User: Which surface of profilin, from parrots of the family Psittacidae, does this nanobody cover?

Target: MDYWKQYINSILVDRIVEDVAIVGLSDNKCVWAAKPGGLLAAISPQEVGLITGQDRKMFLLTGITIAGKKCSVIRDNLLVDEDNVMDVRSKGNDSRSICIGKTPRALIFLMGKKGVHGGALNQKVHDMIVGMKV

Starting nanobody: EVQLVESGGGLVQAGGSLRLSCAASGFTVSRFTMIWYRQAPGKQRVVVASISSSGRTGYSNSVKGRFTISRDNAKNTVYLQMNSLKPEDTAVYYCARINFRLKKPEWHWGQGTQVTVSS

Advisor: It covers profilin's N-terminal helix, including Y3, W4 and Y7, the following loop around D14, and the C-terminal helix near D127 and M132. Numbering is sequential along each chain, with no antibody scheme. All structures and binding effects here are computed, not measured.

User: Consider the binder mutations R31S and I98P together. Do they raise, lower or preserve binding?

Advisor: They raise predicted binding. In CDR1, S31 grazes target V130, whereas arginine has no steady partner. In CDR3, proline rests on target Y7 as isoleucine does. Binder F32, I35 and Y37 gain contacts while L102 and K104 lose some, suggesting that the interface resettles. Neither mutation can be credited alone, and this candidate becomes the parent.

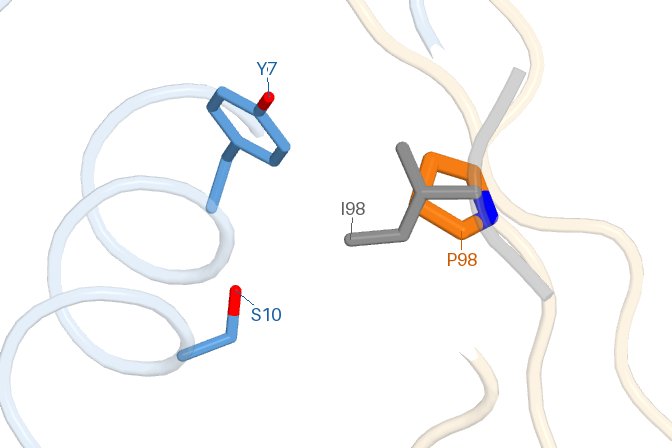
I98P beside target Y7 and S10, with the old side chain gray, the new one orange and target residues blue. In every panel, a dashed line is a polar contact in that particular model; some don't hold up in repeat predictions, and the text doesn't count them.

User: Does F100M reduce the binder's hold on the target?

Advisor: No, the predicted hold is about the same. Methionine at this CDR3 position keeps phenylalanine's packing against target W4, Y7 and M132, though a backbone hydrogen bond to target R105 goes. This hydrophobic patch apparently does not require a ring. The parent stays.

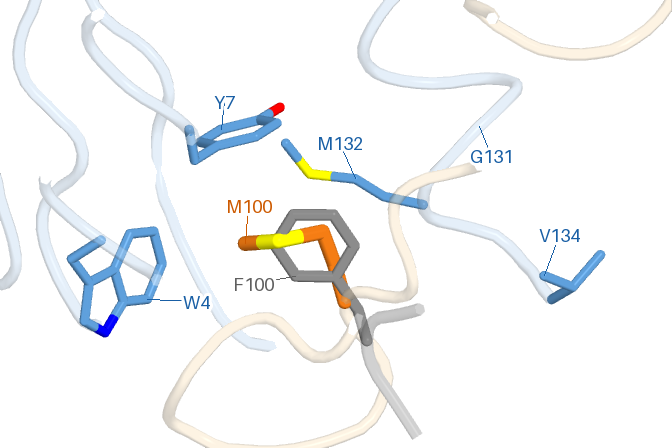
F100M among target W4, Y7 and M132.

User: Would F100S count as affinity-maturing?

Advisor: No, it sharply erodes predicted affinity, and the candidate cannot be placed reliably. Serine is probably too small and polar to cover target W4, Y7 and M132. F100 is kept.

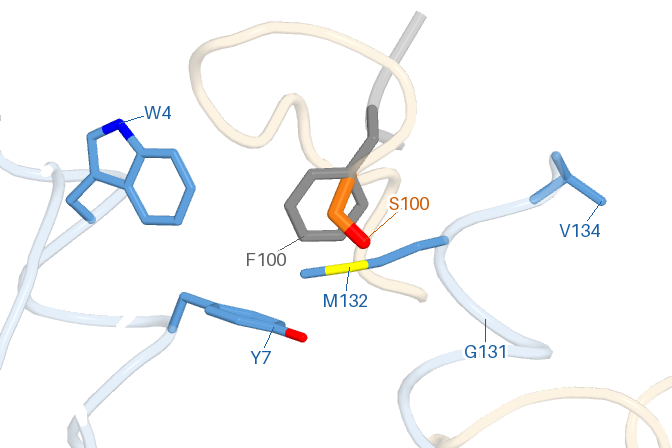
F100S among target W4, Y7 and M132.

User: Any binding benefit from L102I?

Advisor: No predicted benefit, no harm. Either side chain in CDR3 only brushes target R105, so moving the branch plausibly matters little. Binder W107 gains a hydrogen bond to target Q6, but the parent stays.

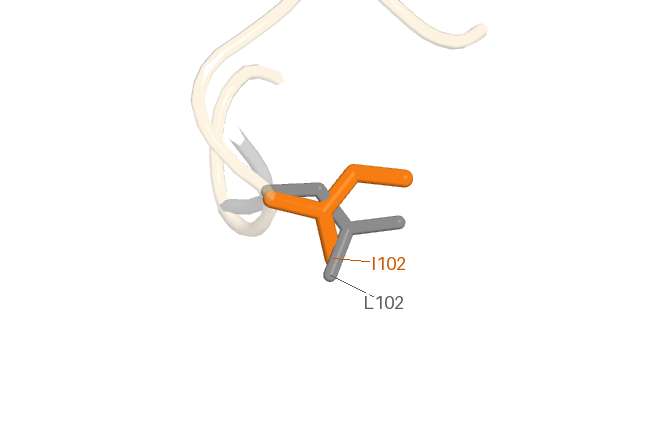
L102I, with no target residue close enough to draw.

User: Would dropping R56V with W107M from the panel mean missing a better binder?

Advisor: No, drop it; predicted binding declines steeply, with no dependable pose. In the parent, R56 in CDR2 forms a salt bridge with target D14, and W107 in CDR3 lies against target Y3, Q6 and Y7. Losing the charge, the broad ring or both could be responsible.

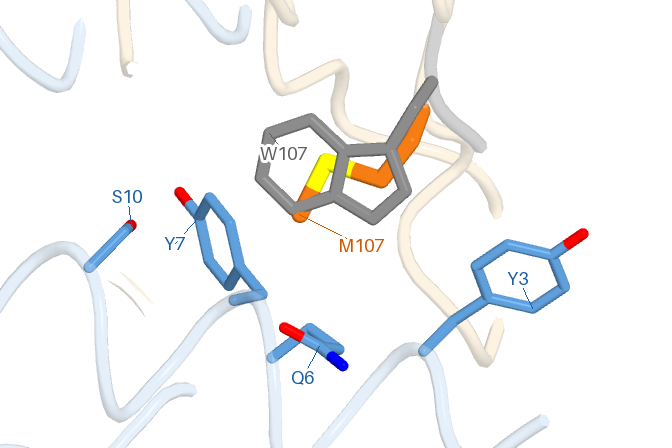
W107M beside target Y3, Q6 and Y7.

User: Consider S53G with L102I. Is binding raised, lowered or preserved?

Advisor: Preserved, by the prediction. Glycine in CDR2 gives up serine's hydrogen bond to target D127, and I102 loses leucine's faint touch on target R105. That bond looks dispensable, perhaps because binder S52 also engages D127. Neither mutation is carried forward.

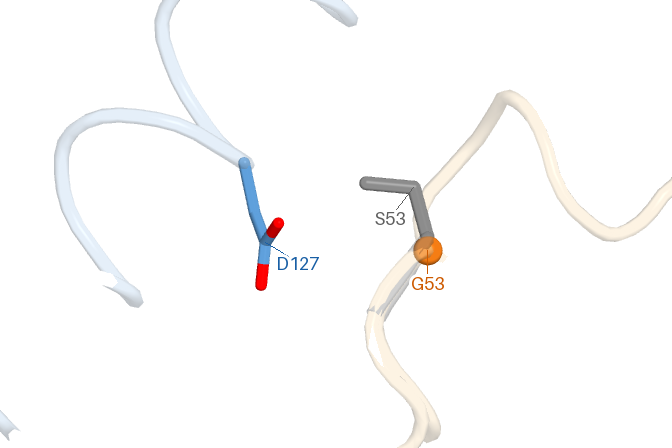
S53G next to target D127.

User: Does G58L with K103T loosen the binder's hold?

Advisor: Yes, the modelled hold is greatly reduced, and no trustworthy pose emerges. The parent's G58 in CDR2 just reaches target V13 and D14, while K103 in CDR3 skims target W4. Leucine may not fit where glycine sits, though the pair does not isolate it. The parent stands.

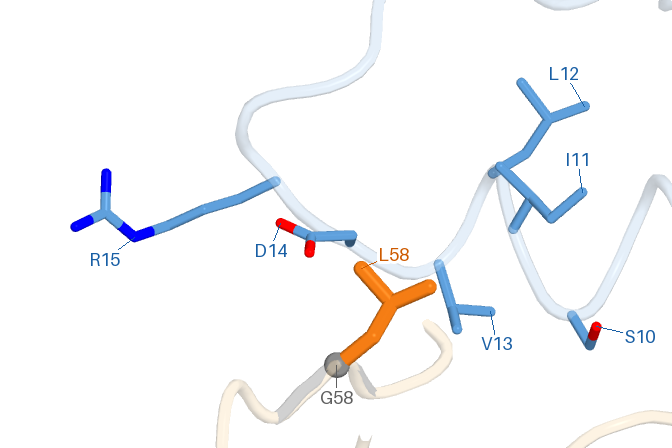
G58L laid onto the parent's pose, near target S10, V13 and D14.

User: Would G58Q with K103S mature affinity?

Advisor: No, computed affinity erodes severely, so the parent is kept. The same light contacts are at stake, and placement is again uncertain. Similar results with polar glutamine and hydrophobic leucine would fit crowding at position 58, but both candidates also replace K103.

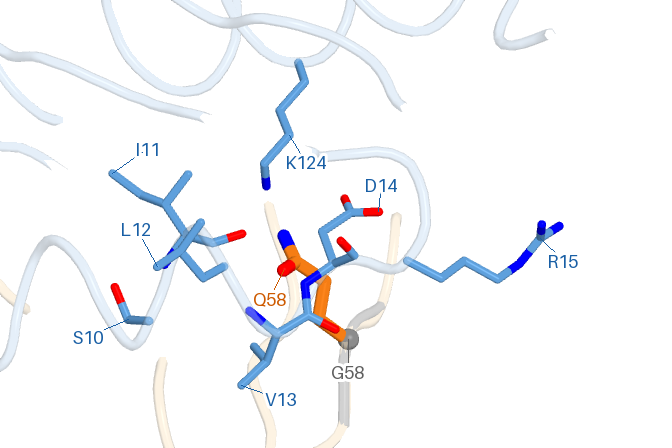
G58Q laid onto the parent's pose, near target V13, D14 and K124.

User: Any benefit from S52Y with K104Y?

Advisor: None. The pair is a large predicted liability, with no convincing binding geometry. In the parent, S52 in CDR2 hydrogen-bonds to target D127, and K104 in CDR3 leans on target W4. Tyrosine may be too bulky for serine's place, but either mutation could be at fault. Both are left behind.

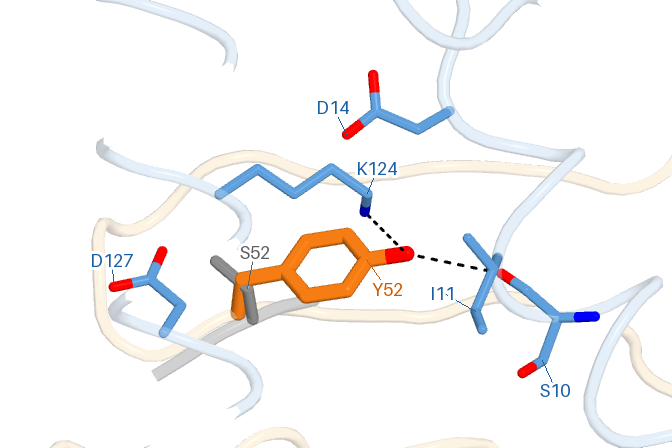
S52Y near target D14, K124 and D127.

User: If I drop F32D with F100I, do I miss a better binder?

Advisor: No, it is predicted to bind about the same. Position 32 in CDR1 trades packing against target V134 for a salt bridge with target K133. I100 still covers target W4, Y7 and M132, while binder K104 slips off W4. The effects may be small or may cancel, and the parent stays.

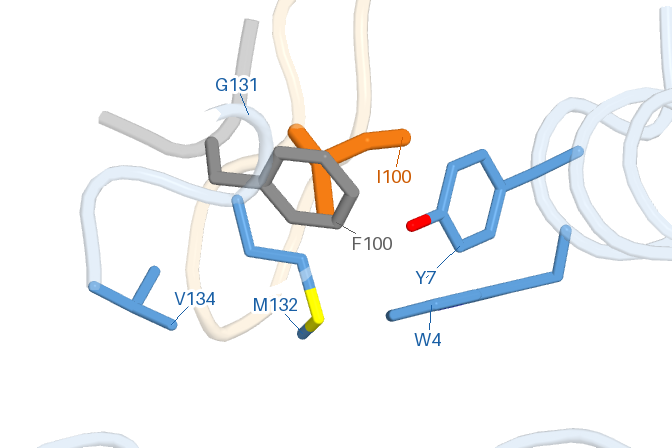
F100I among target W4, Y7 and M132.

User: Consider P105R. Does it raise, lower or preserve binding?

Advisor: It lowers predicted binding. This CDR3 proline nestles against target Y3, W4 and Y7, whereas the arginine candidate has no reliable placement. A long, charged side chain probably suits that aromatic cluster poorly, and it is not adopted.

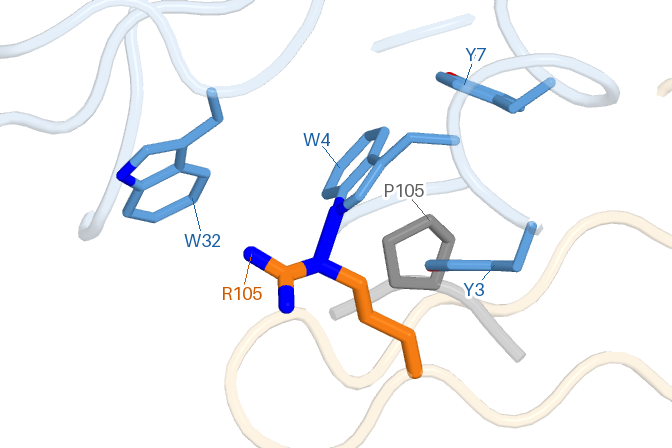
P105R near target Y3, W4, Y7 and W32.

User: Does P105V reduce the binder's hold?

Advisor: No, the predicted hold becomes firmer. Valine keeps target Y3 and W4 but gives up Y7. Binder S54 and K103 gain backbone hydrogen bonds to target D127 and W4 respectively, and binder F100 reaches target G131, while binder R45, R56 and K104 each lose a contact. A compact hydrophobic residue without proline's constraint may let CDR3 settle differently. This candidate becomes the parent.

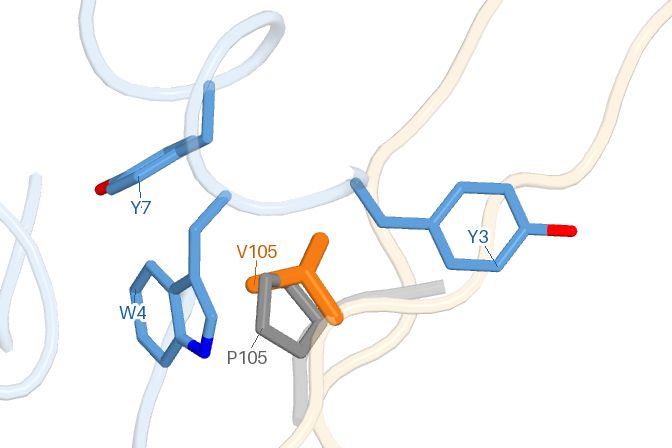
P105V beside target Y3, W4 and Y7.

User: Would K103P be considered affinity-maturing?

Advisor: Yes, it matures predicted affinity by a large margin. Lysine and proline both make a backbone hydrogen bond to target W4 and rest on target W32, so the new contacts lie elsewhere. Binder L102 now packs against those two tryptophans, and binder S50 hydrogen-bonds to the backbone of target S10. Proline plausibly stiffens CDR3 in a shape that presents L102 well. This is the new parent.

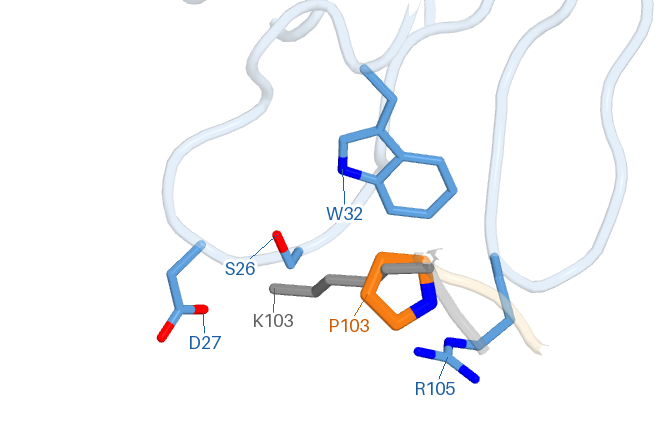
K103P near target S26, D27, W32 and R105.

User: Any binding benefit from L102Y?

Advisor: None; it is a predicted liability. Tyrosine still meets target W32, R105 and M132 and adds a hydrogen bond to the M132 backbone. However, it loses leucine's packing against target W4 and the backbone bond to R105, and binder R56 leaves target K124. The new bond apparently does not repay those losses, so L102 stays.

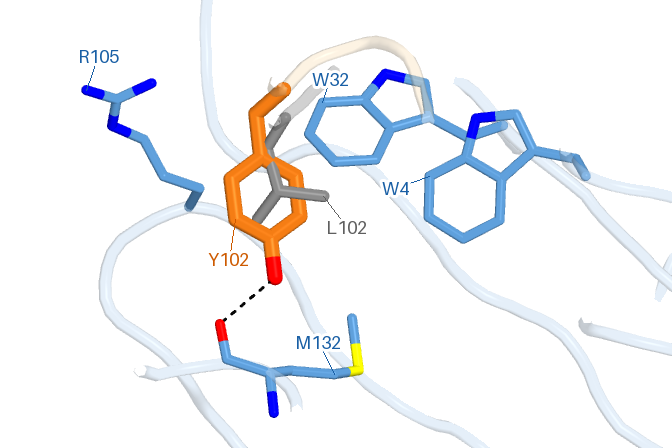
L102Y among target W4, W32, R105 and M132.

User: Would leaving out F100M with P103I cost me a better binder?

Advisor: No, leave it out; expected binding falls sharply. M100 loses target G131 but reaches target I22 and I108. I103 keeps the backbone bond to target W4 but loses target W32, and binder S50 and R56 each lose a contact. Since F100M alone is neutral in an earlier parent, removing the proline is the likelier cause, though that remains an inference.

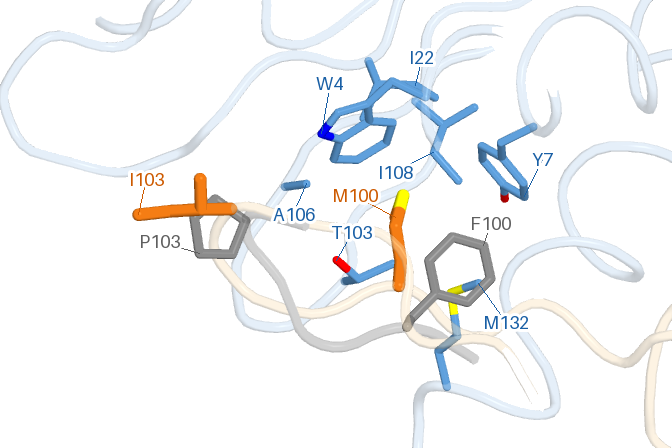
F100M and P103I with target W4, Y7, I22, I108 and M132.

User: Consider S53I. Does binding rise, fall or hold?

Advisor: It holds, according to the prediction. Isoleucine exchanges the hydrogen bond to target D127 for hydrophobic contact with target V130, while binder R56 comes off target K124. As with glycine, position 53 seems tolerant. The parent is unchanged.

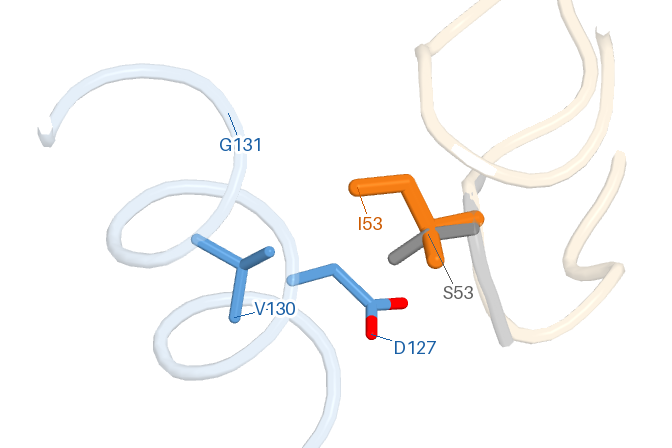
S53I beside target D127, V130 and G131.

User: Does P103E weaken the binder's hold?

Advisor: Yes, the computed hold is much weaker. Glutamate retains proline's contacts with target W4 and W32, but binder L102 loses both tryptophans and its backbone bond to target R105. That fits the idea that proline positions its neighbor, although the added charge may also matter. P103 stays.

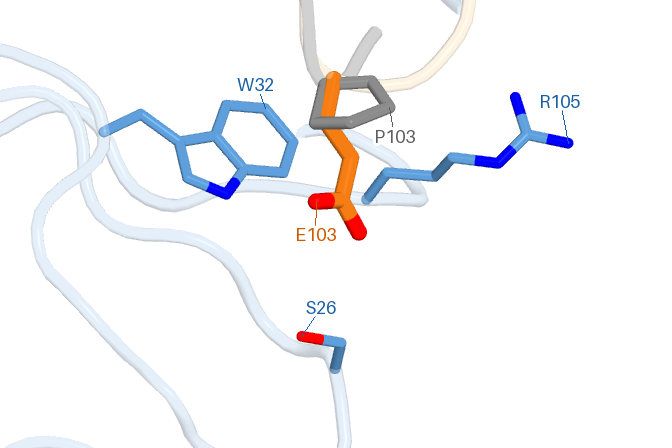
P103E near target S26, W32 and R105.

User: Would F100L with K104I count as affinity-maturing?

Advisor: No, predicted affinity erodes heavily. L100 keeps target Y7 and M132 but loses W4 and G131, and I104 lacks even lysine's glancing contact with W4. Binder S50 and R56 also lose contacts. Poorer coverage of W4 is a plausible cause, but neither mutation is isolated. The parent remains.

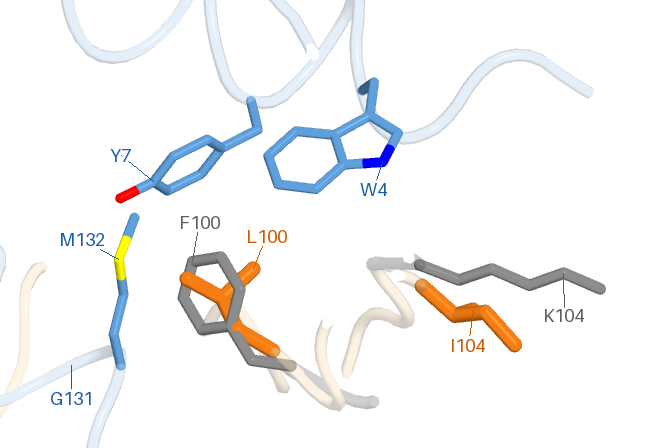
F100L and K104I with target W4, Y7, G131 and M132.

User: Which candidate is best overall?

Advisor: The one carrying R31S, I98P, K103P and P105V. It is predicted to bind far better than the start, and its interface is modelled with confidence.

Its sequence: EVQLVESGGGLVQAGGSLRLSCAASGFTVSSFTMIWYRQAPGKQRVVVASISSSGRTGYSNSVKGRFTISRDNAKNTVYLQMNSLKPEDTAVYYCARPNFRLPKVEWHWGQGTQVTVSS

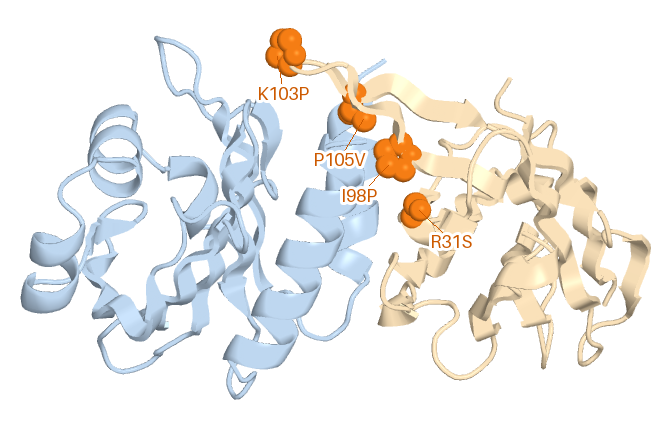
The whole final complex, with the target pale blue, the binder pale orange and side chains that differ from the start as orange spheres.

User: What does this target want from a binder?

Advisor: The predictions favor a hydrophobic CDR3 spread over target Y3, W4, Y7, W32 and M132. Binder position 100 suits a sizeable nonpolar side chain that reaches W4: phenylalanine, with methionine and isoleucine tolerated in earlier candidates. Leucine is favored at 102, proline at 103, apparently to shape the loop, and compact valine at 105. Binder P98 and W107 complete the cover of the N-terminal helix.

In CDR2, the favored contacts are mostly polar. Serines at 52 and 54 hydrogen-bond to target D127, R56 pairs with target D14, and the Y59 backbone bonds to that of target V13. Position 53 has room for variation.

The predictions argue against serine at 100, tyrosine at 102, arginine at 105 and replacing P103. They also suggest keeping S52 and G58 small, retaining R56 and W107, and avoiding leucine at 100, though that advice rests only on paired mutations.